Client: The target is an HTH hxlR-type domain-containing protein: MKEIQHRSDCPIAYSLDYLGDKWIILILRDLIFTSKSSYGDFLSSGEKIATNILADRLKLLEANGFIKSSVSPEKKNKFIYNLTEKSIDLIPLIVELMIWGSKYDSYPIKEAVKKLEKDKEGTIREIREKLLQRLKSDAPAK

The starting nanobody, numbered sequentially, is: QVQLQESGGGLVQAGGSLRLSCAASGSLKDIPAVGWYRQAPGKQREFVAISYLMIDSYAGSVKGRFTISRDNAKNTVYLQMNSLEPEDTAVYYCNVYRRRREYWGQGTQVTVSA

Folding the sequences together gives this model.
Amino acid sequence: MKEIQHRSDCPIAYSLDYLGDKWIILILRDLIFTSKSSYGDFLSSGEKIATNILADRLKLLEANGFIKSSVSPEKKNKFIYNLTEKSIDLIPLIVELMIWGSKYDSYPIKEAVKKLEKDKEGTIREIREKLLQRLKSDAPAK
Amino acid sequence: QVQLQESGGGLVQAGGSLRLSCAASGSLKDIPAVGWYRQAPGKQREFVAISYLMIDSYAGSVKGRFTISRDNAKNTVYLQMNSLEPEDTAVYYCNVYRRRREYWGQGTQVTVSA
């Protein structure tokens, strides 16, 4: 796995050295907005990520403190991934991507985004609270 | 290519409760939006509830009385309907949005008697 090389002092450029990859953003989307948590879950996503790319991106995310792996509480031969606080801090950014995309998409899910448009900060708080509760129930086995 | 089958409709007295189920033929894990709509006789189909990822939204007329949920292990979407009123009488449809297409079930009749 190749180490991240920072190209400039710009904070936007620093962020893009990690987040400027669509697969990183899509894995984070799955962890934030769905119940997906395993390698197989991410592989099944509709964008059809290749196995070697998925493996590399999960390693990069874990090595840089975005996610942590643990043994599934339900199936002990299965690893699951959970967000860290570093990644939970990205929820507002990912929500803005969703709002922008739904605005310019020819087939927007209008009813789903109305809540975000009315009360973005309240909705982000709800998402964060639901995630924190799920992370408590998904705590790794000792 | 997603097939949906609603069930759980029927006749119920006002003030009663009913839970609708919608079984999907494919995995719900990669379906970002699932929803319920209804159509009363002589009216246009109207929005009832949608669950988009972790964001649940409701029509004003059902807010606080209806709850949408899903069980990905069973590939099933639910609509729990409490405090039913005669105005809730309609054919209820589930729908999913997948890969830029909407898929609809055939509907299940809910009739609320006074």

Consultant: All structures and binding outcomes here are computed, not measured.

Client: The binder's D30, in CDR1, only grazes the target's K36 and S44. What does D30Y do?

Consultant: Predicted affinity is about the same. The tyrosine rests against target K36, D41 and S44 and hydrogen-bonds to D41, yet these contacts bring no clear gain. The starting design remains the reference.

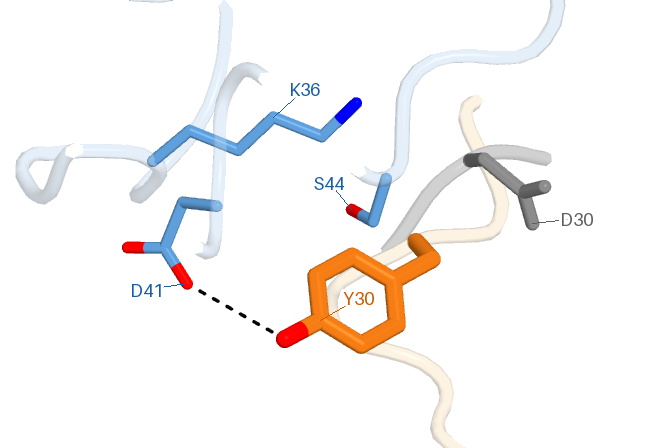
D30Y beside target K36, D41 and S44, with the old side chain gray, the new one orange and target residues blue. The close-ups each come from a single predicted structure, whose polar contacts are dashed; only those that persist from model to model count as bonds in the text.

Client: In CDR2, I55 packs against target K115, L116, T123 and I127, while CDR3's R99 sits near the like-charged target K48. What about I55S with R99Y?

Consultant: The variant is less likely to bind, by the model, and has no reliable placement. Serine may be too small and polar for that largely hydrophobic patch, though either edit could be responsible.

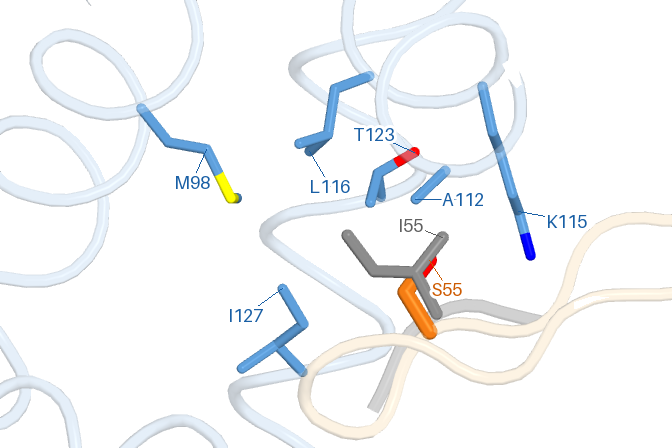
I55S with target K115, L116, T123 and I127.

Client: And R99I alone, removing that charge near target K48?

Consultant: The modelled interface is no better or worse overall. I99 finds no lasting contact, while binder D30 gains a salt bridge to target K36. Any repulsion from K48 seems to cost little.

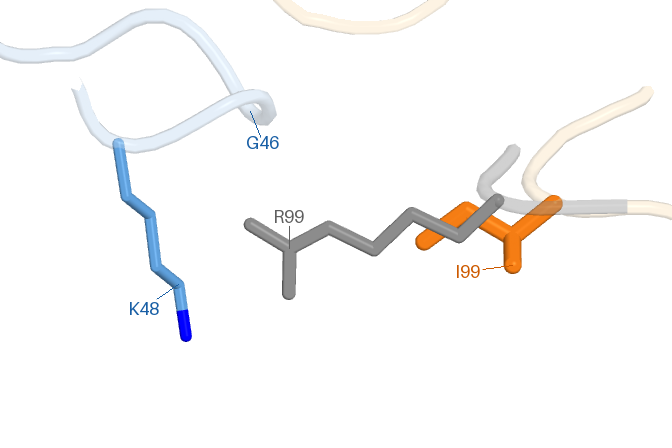
R99I near target G46 and K48.

Client: CDR2's Y52 lies against target M98, I109 and A112, and CDR3's Y97 against I109. How does Y52L with Y97T fare?

Consultant: Predicted affinity is lower. The model cannot place this variant confidently, so contacts offer no explanation, though removing both rings may leave that nonpolar surface poorly covered.

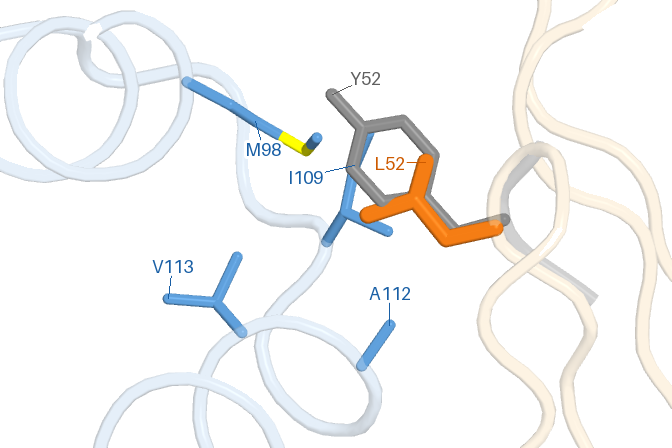
Y52L with target M98, I109 and A112.

Client: At the same positions, what about Y52F with Y97G?

Consultant: The modelled interface improves, and this becomes the reference. F52 keeps target M98 and A112, while G97's backbone hydrogen-bonds to target Y107. Binder P32 also meets Y107, and D30 engages target K36 and G46, although K29 loses its salt bridge to target D41. Glycine may make room for Y107, but neither edit is tested alone.

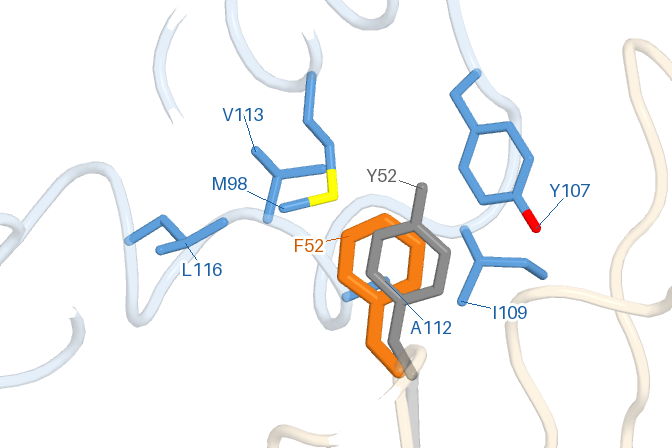
Y52F with target M98, Y107, I109 and A112.

Client: CDR1's K29 now just brushes target S44, and F52 contacts M98 and A112. What follows from K29E with F52M?

Consultant: By the model, binding is less likely. E29 meets target K36 and M52 adds I109, but binder Y37 loses a hydrogen bond to target E111, and R99 its packing on D105. Flexible methionine may support the interface less well than a ring, though K29E could also contribute.

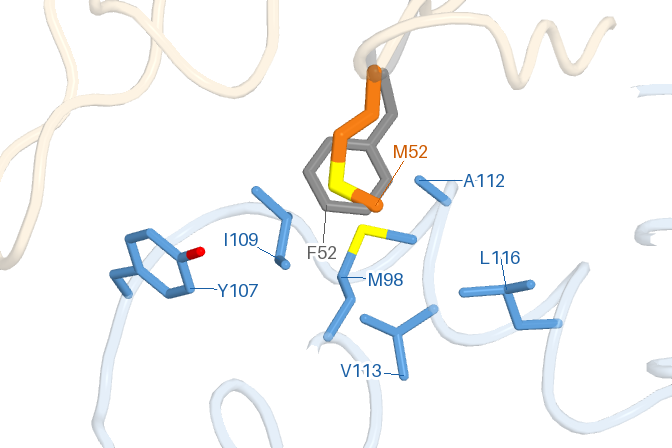
F52M with target M98, I109 and A112.

Client: Suppose I55V is paired with G97L, changing the isoleucine on the target's L116 patch and the glycine bonded to Y107?

Consultant: The modelled interface deteriorates. V55 keeps target T123 and I127 but loses K115 and L116. L97 reaches target I109, while its backbone bond and P32's contact with Y107 disappear. Shorter reach at 55 or added bulk at 97 could explain it.

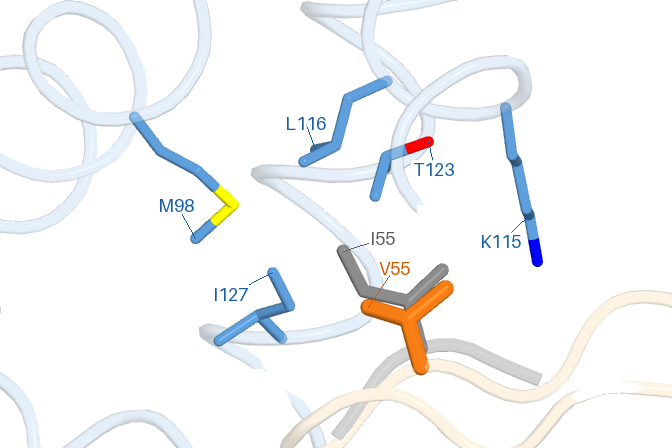
I55V with target K115, L116, T123 and I127.

Client: CDR2's S57 is at the fringe of target K115. What does S57A change?

Consultant: Predicted affinity is higher, so the reference takes this edit. Alanine packs against K115, whose hydrocarbon stem probably suits a methyl better than a hydroxyl. Other contacts shift too: binder I55 trades K115 for A112, F52 gains I109, and R99 meets Y107.

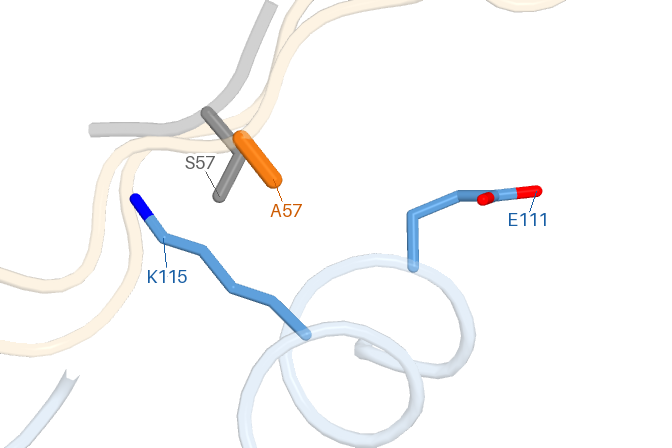
S57A beside target E111 and K115.

Client: CDR3's R100 forms a salt bridge with target D105 and a backbone hydrogen bond with S106. What about R100M?

Consultant: This variant is less likely to bind, by the model. Methionine only skims S106, and both bonds are gone. The acidic D105 apparently favors a positive partner here.

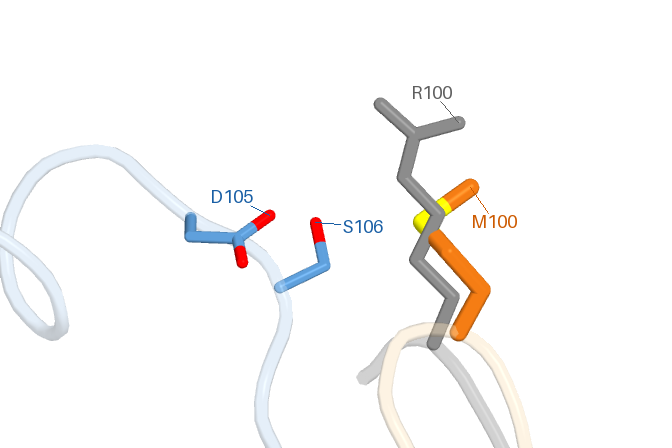
R100M beside target D105 and S106.

Client: CDR1's I31 has no consistent contact with the target. Does I31V matter?

Consultant: Predicted affinity is essentially unchanged. Valine also stays clear of the target, so the missing methyl probably has little to do here. The reference keeps I31.

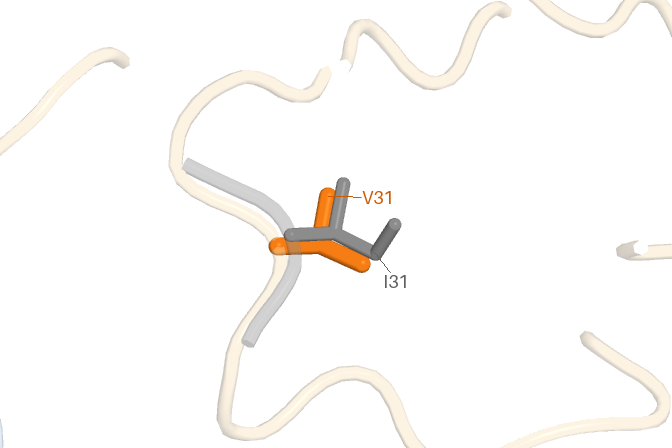
I31V, with no target residue close enough to be drawn.

Client: In CDR3, R98 lightly touches target S106 and P108, while R99 now packs on D105 and Y107 and pairs with D105's charge. How about R98I with R99Q?

Consultant: The modelled interface deteriorates sharply. Neither replacement holds a contact, and R100 loses its backbone bond to target S106. Unlike in the starting design, R99 has a salt bridge to lose, which may explain part of the drop.

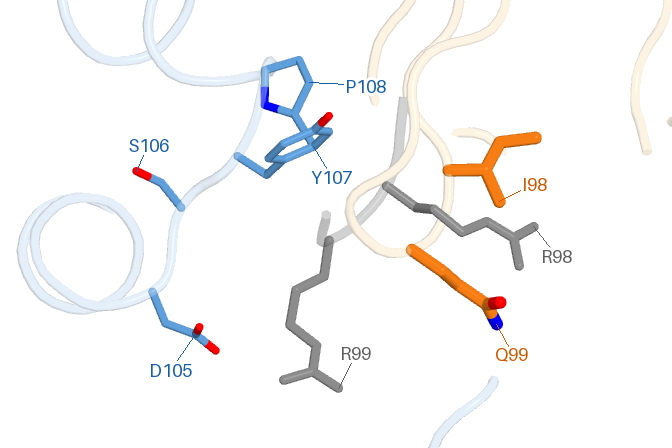
R98I and R99Q near target D105, S106, Y107 and P108.

Client: F52 rests on target M98, I109 and A112. CDR2's M54 packs on target F33 and K130, with a backbone bond to K130. What do F52Y and M54Y do together?

Consultant: The modelled interface improves, and both enter the reference. Y52 trades A112 for target Y107. Y54 keeps methionine's contacts, adds target I127 and L131, and hydrogen-bonds to R134, suggesting that a broad ring with a polar tip suits this site. Binder I31 also reaches target T34, and L53 reaches M98. The credit cannot be divided from this variant.

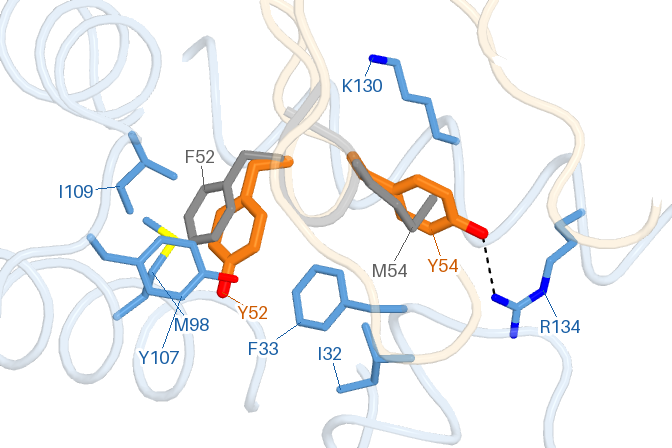
F52Y and M54Y with target F33, M98, Y107, K130 and R134.

Client: With I31 on target T34 and Y52 on M98, Y107 and I109, what happens with I31V and Y52F?

Consultant: Predicted affinity is much lower. V31 loses T34, F52 swaps Y107 for A112, and binder L53 leaves M98. Both edits were tolerated earlier, so their effect seems to depend on the surroundings, perhaps on how Y54 seats the binder.

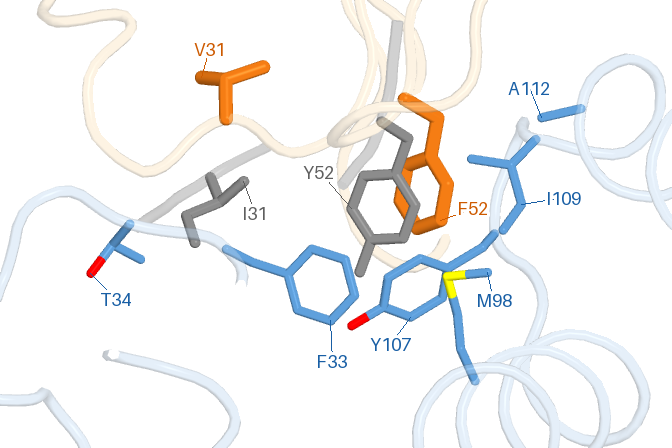
I31V and Y52F with target T34, M98, Y107 and A112.

Client: What about Y52W alone, at that same site by target Y107?

Consultant: The model makes binding far less likely. Tryptophan contacts target M98, I109 and A112 but misses Y107. The larger ring presumably cannot sit as tyrosine does.

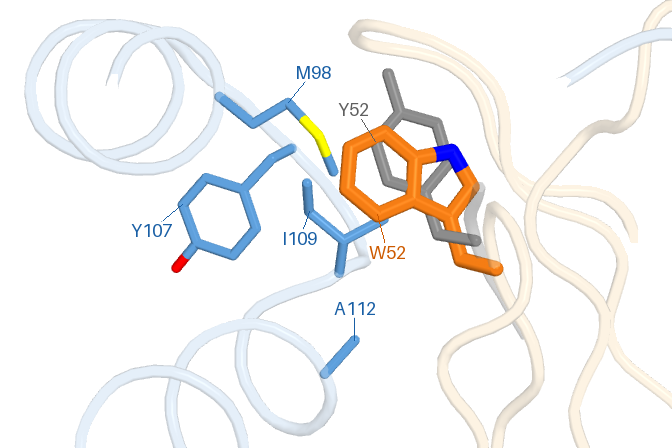
Y52W with target M98, Y107, I109 and A112.

Client: CDR1's P32 grazes target Y107, and Y54 spans F33, I127, K130, L131 and R134. How does P32Y with Y54M fare?

Consultant: Predicted affinity falls steeply. Y32 hydrogen-bonds to target R29 and K36, but M54 retains only F33 and K130. Binder I31 loses T34, Y52 loses Y107, and R99 its packing on D105. The new bonds seem unable to offset these losses, to which either edit may contribute.

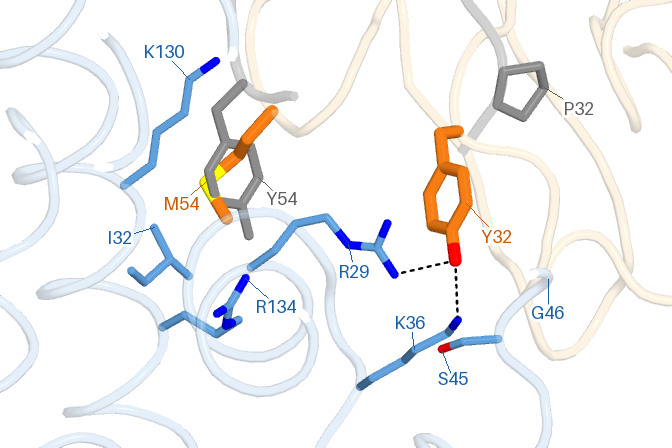
P32Y and Y54M with target R29, K36, K130 and R134.

Client: G97 lies just within reach of target Y107 and P108, and R99 holds D105 and Y107. What about G97W with R99P?

Consultant: The variant is much less likely to bind, by the model, and no dependable arrangement emerges. Tryptophan may crowd the target's loop, while proline removes a charge and constrains CDR3.

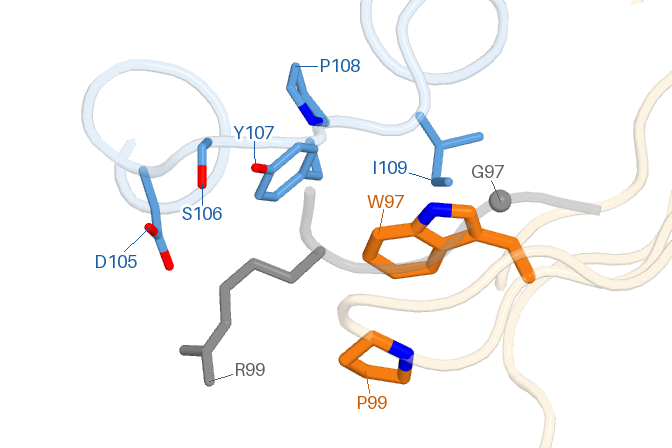
G97W and R99P near target D105, Y107 and P108.

Client: Y52 touches target M98, Y107 and I109, and its neighbor L53 touches F33 and M98. What comes of Y52L with L53F?

Consultant: The modelled interface deteriorates markedly. L52 exchanges Y107 for A112. F53 adds target T34, but binder I31 loses that contact and I55 loses M98. Leucine may lack tyrosine's reach, or phenylalanine may displace its neighbors.

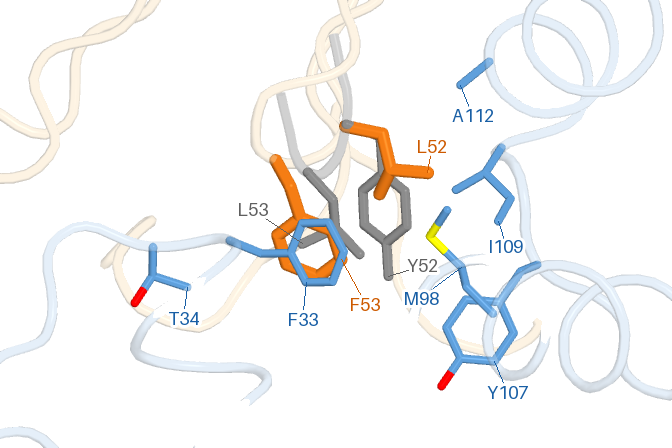
Y52L and L53F with target F33, T34, M98 and Y107.

Client: Which design is best overall?

Consultant: The reference carrying M54Y, S57A and Y97G, with Y52 restored. Its predicted affinity is much higher than the start's, and its interface is modelled confidently: QVQLQESGGGLVQAGGSLRLSCAASGSLKDIPAVGWYRQAPGKQREFVAISYLYIDAYAGSVKGRFTISRDNAKNTVYLQMNSLEPEDTAVYYCNVGRRRREYWGQGTQVTVSA

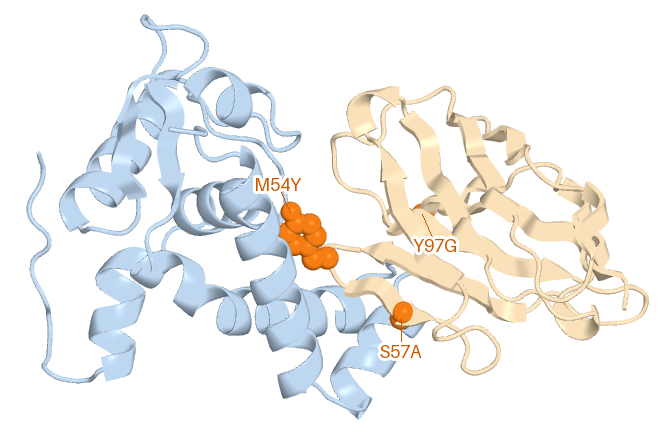
The final complex, with the target pale blue, the binder pale orange and side chains that differ from the start as orange spheres.

Client: What does this target want from a binder?

Consultant: The predictions favor a largely hydrophobic CDR2 against the target's helices. That means tyrosine at 52 by target M98, Y107 and I109, leucine at 53 on F33, and tyrosine at 54 reaching L131 and R134. Isoleucine at 55 covers target L116, T123 and I127, and alanine at 57 suits K115. In CDR3, they favor glycine at 97 and arginines at 99 and 100 facing target D105.

They disfavor tryptophan at 52 and, in this design, losing R100's charge. Paired edits also caution against shrinking 55, enlarging 97, or replacing Y52, Y54 or R99. Extra CDR1 contacts alone bring no clear predicted benefit.